Target: bacterial elongation factor P.

Target sequence: MAIDVNQLRRGTTFSEDGELFRVLNYSHNKTGRGGATIRVLVRNLRSGAQIERTYNSGRRVDDIRVEAFEVEFLFDDGEFLTFMDTQTWDQPQMNRNIFGDDVRFLKANLPVKLLRYGEEVIDYELPGSVDFEVADSEVAVAGDTANNPTKLVTIETGLQVRVPLFVNVGDTIRVKTEDGSYVTRV

Starting nanobody, numbered sequentially: QLQLQESGPGLVKPSETLSLTCTVSGGSIITDNYGWSWIRQPPGKGLEWIGHITYTGIAKYNPSLKNRVTISVDTSKNQFSLKLSSVTAADTAVYYCARLNLKTGRFESRGQGTLVTVSS

The predicted pose of the binder on its target:
């Protein structure tokens, strides 16, 4: 369905010239007597590239329907990430590059939502937070009385997380997937 | 229609080897581009992929299980099998065999599953 570029909002998915985009941010700017200009930051859903597009008001693009489906992470072979749909047992794959740094949150059986356009898997959505077991910890500095003393731990996926000093190897911690930060000990 | 059926003991003692066989009927195991797969689901937990094998004998395994697992194929019997050594209570699960299309990443056939309990 074609929509006017004035209707683009954060999260809108659309197609233009055979490319698939998701709007990450937008702004409307009106200059002089001319029409409005719509500036959007988009992500190309196949390549993962973030690019800025500028449109004149009245330009139309095709709004696309993207279907979400629930999977669990299986494994990372270094080039591809493989998942399993727990209802159909299909094993969809995604190029590791699309996840970027988010691969640091992928542990066995992690629930993930995948997004597809027709048969093609084009995007993903992680849970907002994930619980991880602490695999290693730096030595705590004794006698540190600074505000909010913390240390680095390494979780089971290899990600380093700054945590309070009371967190120990073998503890389970909750981590935000937005930025990799510590939420609480579980 | 191609059908898969798991068979083997439902009870295995700790430290012994779990052994299952999947019998393929209604089609041939000798088919390019398929992974003949084992998957399990421990009680109250998610699905865990164990591994798969092609009819030519090329196998891939879940890294967490690689030291204890062997998948083999017997094309003359139209079967493939799973051996999982040194089992513990954590290996109690429903075990499924399935046919993975290696080009599409989709399972096209699967068995009904068989419960294997590890208990003394």
């Amino acid at each position: 369905m074609a929509i006017d570029v004035n209707q683009l909002r954060r999260g809108t998915t659309f197609s233009e010239d055979g490319e698939l985009f998701r709007v990450l941010n937008y702004s409307h700017n009106k200059t002089g007597r001319g029409g409005a200009t719509i500036r959007v930051l988009v992500r190309n859903l196949r390549s993962g590239a973030q690019i800025e597009r500028t449109y004149n008001s009245g330009r139309r693009v095709d709004d696309i329907r993207v279907e979400a489906f629930e999977v669990e992470f299986l494994f990372d072979d270094g080039e591809f990430l493989t998942f399993m749909d727990t209802q159909t047992w299909d094993q969809p794959q995604m190029n590791r590059n699309i996840f970027g740094d988010d691969v640091r949150f992928l542990k066995a059986n992690l629930p993930v939502k995948l997004l597809r356009y027709g048969e093609e898997v084009i995007d993903y959505e992680l849970p907002g937070s994930v619980d991880f077991e602490v695999a290693d910890s730096e030595v705590a500095v004794a006698g540190d009385t600074a505000n909010n003393p913390t240390k680095l731990v390494t979780i089971e996926t290899g990600l380093q997380v700054r945590v309070p000093l009371f967190v120990n190897v073998g503890d389970t911690i909750r981590v935000k997937t937005e930025d990799g930060s510590y939420v609480t000990r579980v | 229609q191609l059908q898969l059926q798991e068979s083997g003991p439902g009870l295995v003692k700790p430290s012994e080897t779990l052994s299952l066989t999947c019998t393929v009927s209604g089609g041939s195991i000798i088919t390019d581009n398929y992974g003949w797969s084992w998957i399990r689901q421990p009680p109250g937990k998610g699905l865990e992929w164990i591994g798969h094998i092609t009819y030519t004998g090329i196998a891939k395994y879940n890294p967490s299980l690689k030291n204890r697992v062997t998948i083999s194929v017997d094309t003359s019997k139209n079967q493939f099998s799973l051996k999982l050594s040194s089992v513990t209570a954590a290996d109690t699960a429903v075990y499924y065999c399935a046919r993975l299309n290696l080009k599409t990443g989709r399972f096209e056939s699967r068995g009904q599953g068989t419960l294997v309990t590890v208990s003394s």

All structures and binding outcomes here were predicted computationally, and none was measured.

## Candidate 1: G105I + R106K

G105I + R106K, in the binder's CDR3, left predicted binding about where it was. Neither this candidate nor the starting design could be placed reliably on the target, so there were no contacts to compare. The start remained the current lead.

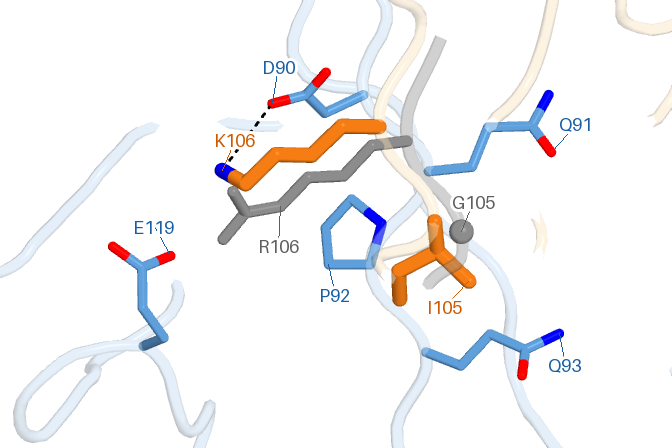
G105I + R106K, with old side chains in gray, new ones in orange and target residues, including Asp90, Gln91 and Glu119, in blue. These views use one predicted model apiece and draw its polar contacts as dashes; some don't hold up in repeat predictions, and the text doesn't count them.

## Candidate 2: G105R

With G105R, the binder was predicted to far outperform the current lead. A defined pose emerged, with Arg105 lying against target Gln91 and Gln93 and hydrogen bonding to the Gln91 backbone through its own backbone and side chain. Arginine probably helped anchor CDR3, and it was carried forward.

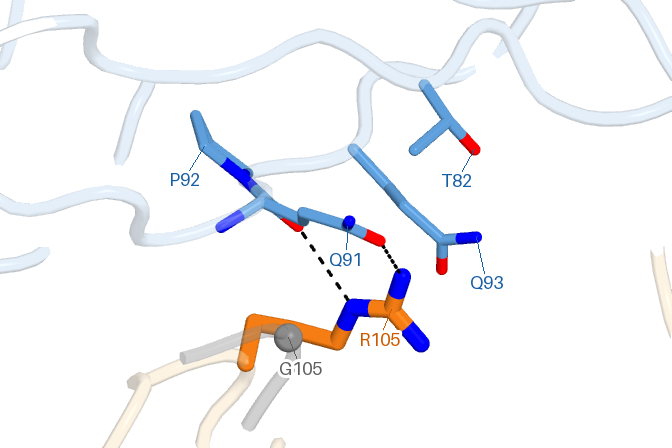
G105R beside target Thr82, Gln91, Pro92 and Gln93.

## Candidate 3: R105T

The computed verdict on R105T was strongly detrimental. Without the arginine that had engaged target Gln91 and Gln93, the pose became uncertain again. Threonine, short and branched near the backbone, may have been a poor fit there.

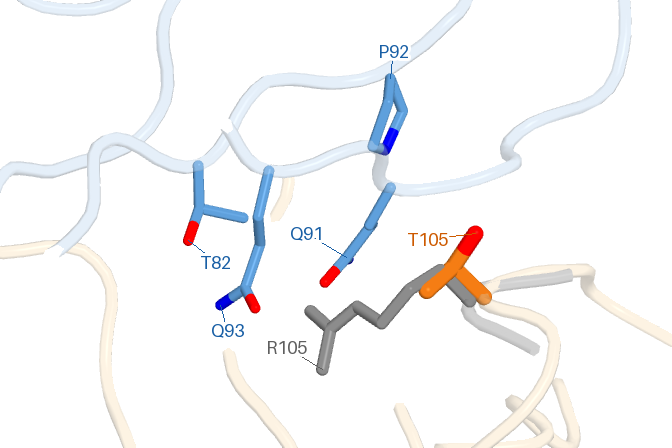
R105T laid onto the earlier design's pose, near target Gln91 and Gln93.

## Candidate 4: K60Y

K60Y, in CDR2, moved predicted binding in neither direction. Lys60 had only grazed target Asp77, and tyrosine found no stable partner, although binder Phe107 gained contact with target Gln91. Position 60 seemed to contribute little in this background, and lysine stayed.

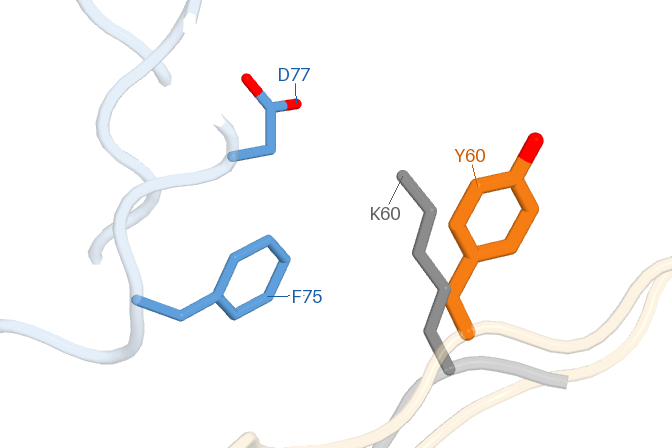
K60Y near target Phe75 and Asp77.

## Candidate 5: R105N + F107V

The R105N + F107V binder was expected to perform like the current lead and was not adopted. Asn105 kept the backbone pairing with target Gln91 but lost the side-chain hydrogen bond and the reach to Gln93. Val107, like phenylalanine, rested on target Trp89 and bonded to Asp90 through its backbone. Both substitutions may have been neutral, or their effects may have cancelled.

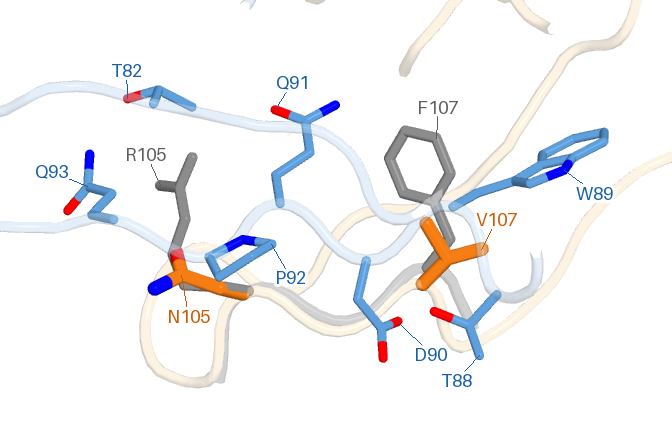
R105N + F107V beside target Trp89, Asp90, Gln91 and Gln93.

## Candidate 6: R105S

R105S was predicted to be highly detrimental. The contacts of Arg105 with target Gln91 and Gln93 gave way to an unresolved pose, suggesting that the rest of this interface could not yet hold the loop with serine there.

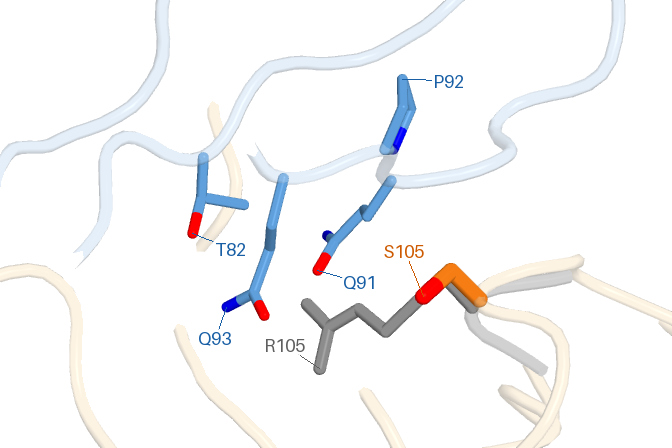
R105S near target Thr82, Gln91, Pro92 and Gln93.

## Candidate 7: K60I + R105S

K60I + R105S sent predicted binding sharply downward. It removed the lysine near target Asp77 and the arginine on target Gln91, and no reliable pose remained. Serine alone had done the same, so isoleucine offered no evident rescue.

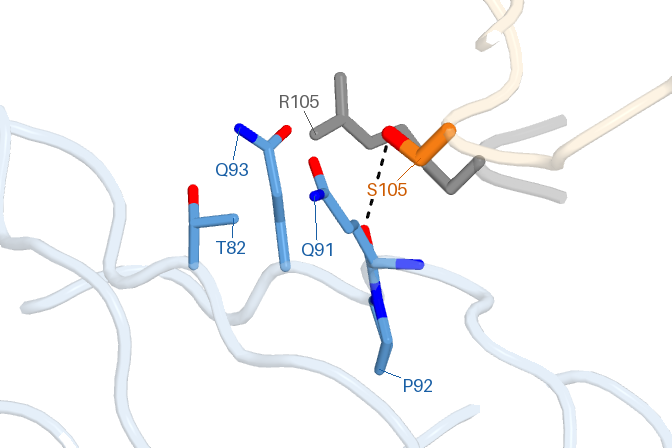
The R105S substitution of this pair, near target Gln91 and Gln93.

## Candidate 8: F107N

With F107N, the binder outperformed the current lead in the predictions and replaced it. Asn107 preserved the packing against target Trp89 and the backbone hydrogen bond to Asp90, so the contacts did not explain the gain. A smaller, polar side chain may have suited the neighbourhood of that aspartate.

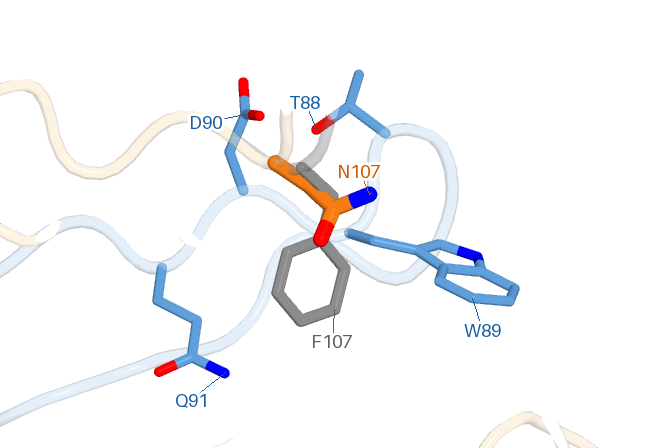
F107N beside target Thr88, Trp89, Asp90 and Gln91.

## Candidate 9: N107P

The modelled effect of N107P was detrimental. Proline touched target Trp89 and Asp90 but lost the backbone hydrogen bond to Asp90, plausibly because it has no amide hydrogen to donate. An added bond from binder Arg105 to target Gln91 did not compensate.

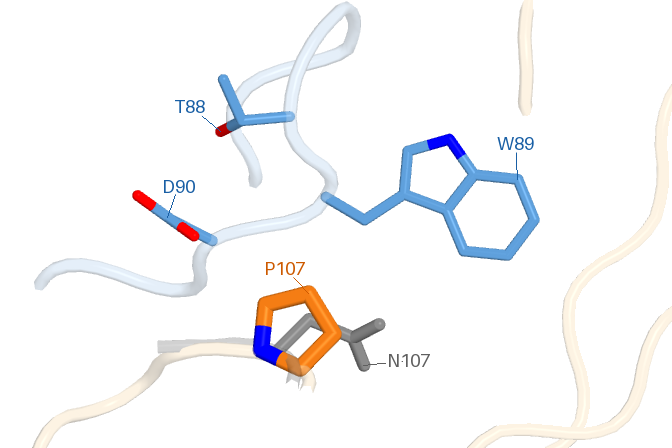
N107P beside target Thr88, Trp89 and Asp90.

## Candidate 10: R106F

R106F produced no clear shift in predicted binding and was not kept. Phenylalanine still lay against target Asp90 but gave up arginine's salt bridge to target Glu119, suggesting that this charge pair brought little net benefit.

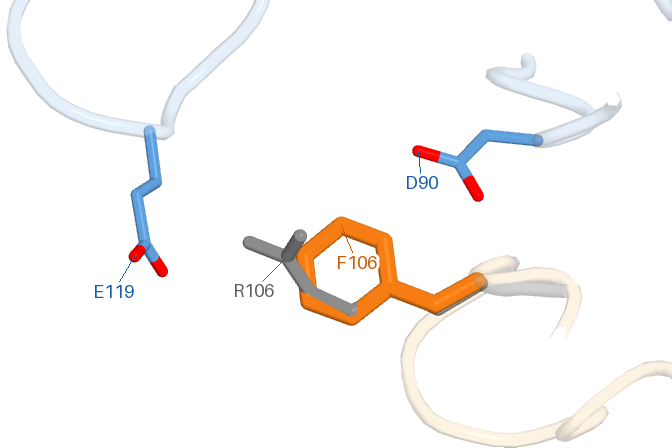
R106F near target Asp90 and Glu119.

## Candidate 11: L100V + R105S

The L100V + R105S binder was predicted to underperform the current lead. In CDR3, Val100 contacted target Gln91 as leucine had, while Ser105 retained the hydrogen bonding to that residue but did not reach Gln93. The cost could not be assigned to either substitution. Unlike the earlier serine variants, this one, which carried Asn107, kept a defined pose.

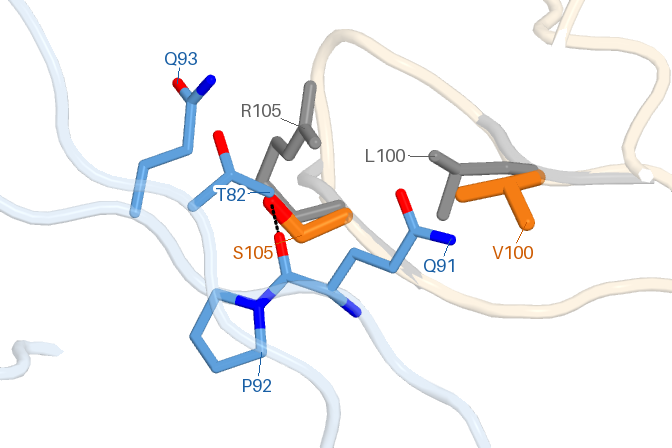
L100V + R105S near target Gln91, Pro92 and Gln93.

## Candidate 12: L100D + R106A

The computed verdict on L100D + R106A was beneficial, and both were carried forward. Asp100 replaced leucine's nonpolar contact with a hydrogen bond to target Gln91, whose amide is a natural partner for a carboxylate. Ala106 lost the salt bridge to target Glu119 and only brushed Asp90.

The framework contacts also shifted: binder Asn62 met target Phe75, while binder Leu47 and Trp49 left target Thr86 and Leu74, respectively. This candidate alone could not separate the two substitutions.

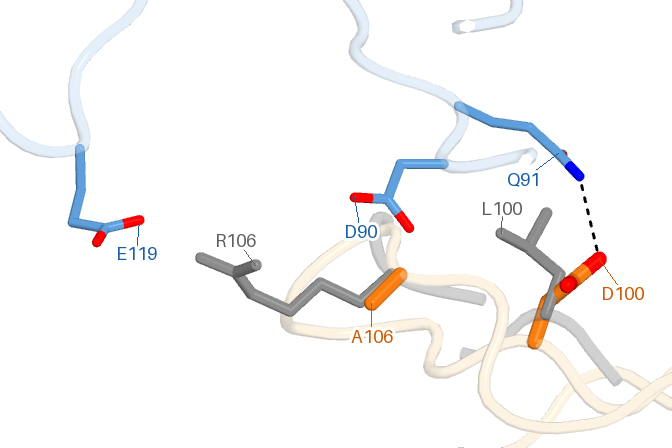
L100D + R106A near target Asp90, Gln91 and Glu119.

## Candidate 13: D100S

D100S moved predicted binding downward. Serine scarcely reached target Gln91, and the hydrogen bond made by aspartate disappeared. This supported a contribution from Asp100 itself, probably through its greater reach and strong acceptor oxygens.

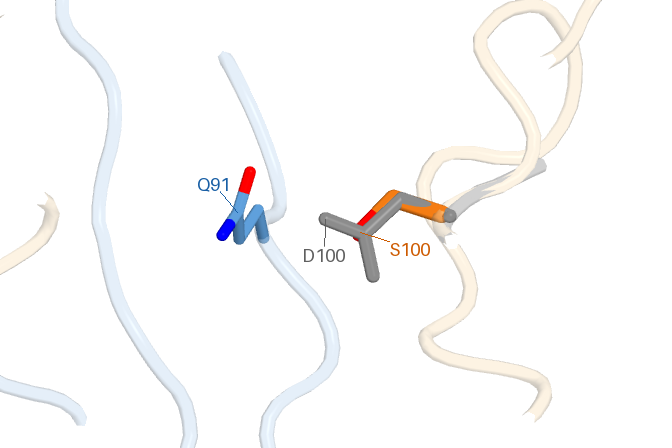
D100S beside target Gln91.

## Candidate 14: N107I

With N107I, the binder was expected to fall short of the current lead. Isoleucine maintained the contacts with target Trp89 and Asp90, but binder Asp100 lost its hydrogen bond to target Gln91. The branched side chain may have acted indirectly by reshaping the loop.

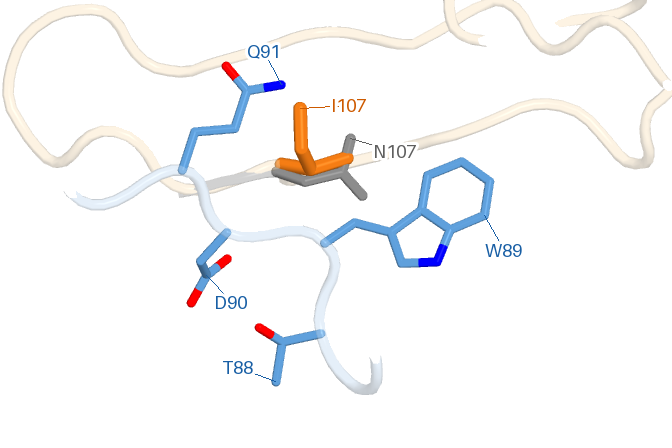
N107I beside target Trp89, Asp90 and Gln91.

## Candidate 15: A106R

The reversion A106R was predicted to be detrimental. Arginine lay more fully against target Asp90 without recovering the Glu119 salt bridge. Binder Trp49, Lys60 and Arg110 gained contacts with target Leu74, Phe75 and Thr88, respectively, while binder Asn62 left Phe75. Alongside Asp100, alanine apparently let the whole nanobody sit more favourably.

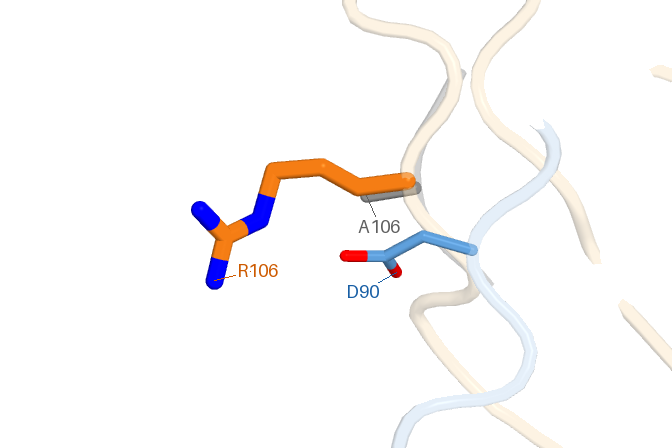
A106R beside target Asp90.

## Candidate 16: R105S

R105S left predicted binding essentially level, and arginine was retained. Serine lost contact with target Gln93 but lay against Gln91 and preserved the hydrogen bonds to its backbone. The same substitution had been very costly in candidate 6, so Asp100, Ala106 and Asn107 together appeared to have reduced the dependence on arginine.

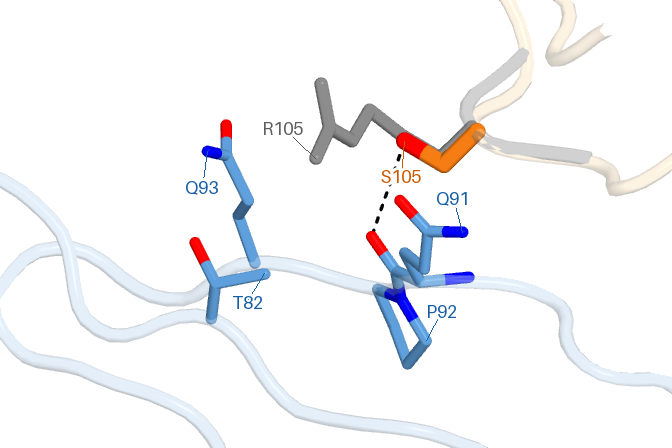
R105S beside target Gln91, Pro92 and Gln93.

## Candidate 17: K60H + N107Y

The K60H + N107Y binder was predicted to fall far below the current lead. Lys60 had by now formed a salt bridge with target Asp77, whereas histidine made no lasting contact. Tyr107 kept the contacts with target Trp89 and Asp90 and added packing and a hydrogen bond at Gln91. Binder Trp49 also met that glutamine, while binder Asp100 lost its bond to it. The missing charge pair, competition for Gln91 or both could have been responsible.

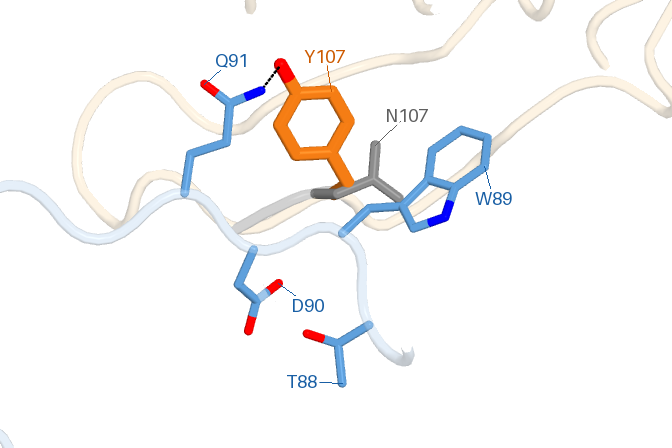
The N107Y substitution of this pair, beside target Trp89, Asp90 and Gln91.

## Final design

The best design overall was candidate 12: QLQLQESGPGLVKPSETLSLTCTVSGGSIITDNYGWSWIRQPPGKGLEWIGHITYTGIAKYNPSLKNRVTISVDTSKNQFSLKLSSVTAADTAVYYCARDNLKTRANESRGQGTLVTVSS

It carried L100D + G105R + R106A + F107N and was predicted to bind far better than the start, with moderate confidence in the modelled interface.

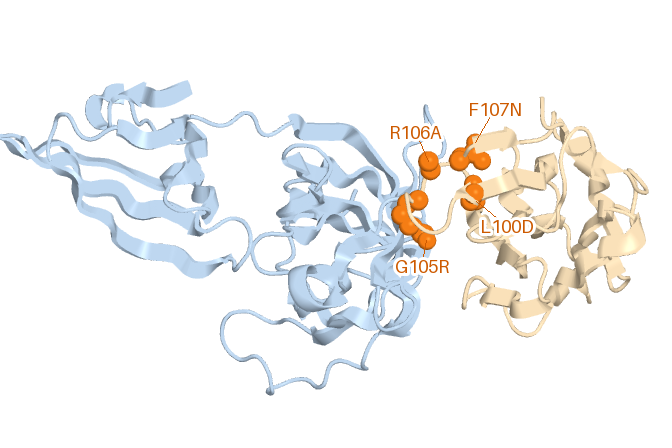
The final complex, with the target in pale blue, the binder in pale orange and side chains that differ from the start as orange spheres.

## What the target wanted from a binder

The predictions favoured a polar CDR3 along target residues Trp89 to Gln93. On the binder, this meant aspartate at 100 to bond with Gln91, arginine at 105 to engage the Gln91 backbone and reach Gln93, a small alanine at 106, and asparagine at 107 against Trp89 with its backbone bonded to Asp90. In CDR2, Lys60 supplied a positive charge opposite target Asp77.

The framework, which was never varied, provided broad packing. Binder Ile39 and Leu47 covered target Met84 and Trp89, binder Tyr96 and Arg110 also flanked Trp89, and binder Trp49, Asn62 and Pro63 gathered around target Phe75.

The predictions disfavoured proline or isoleucine at 107, His60 combined with Tyr107, serine in place of Asp100, and a return to Arg106 alongside Asp100. Threonine and serine at 105 were very costly in the early background, and serine was tolerated only once the rest of CDR3 had improved.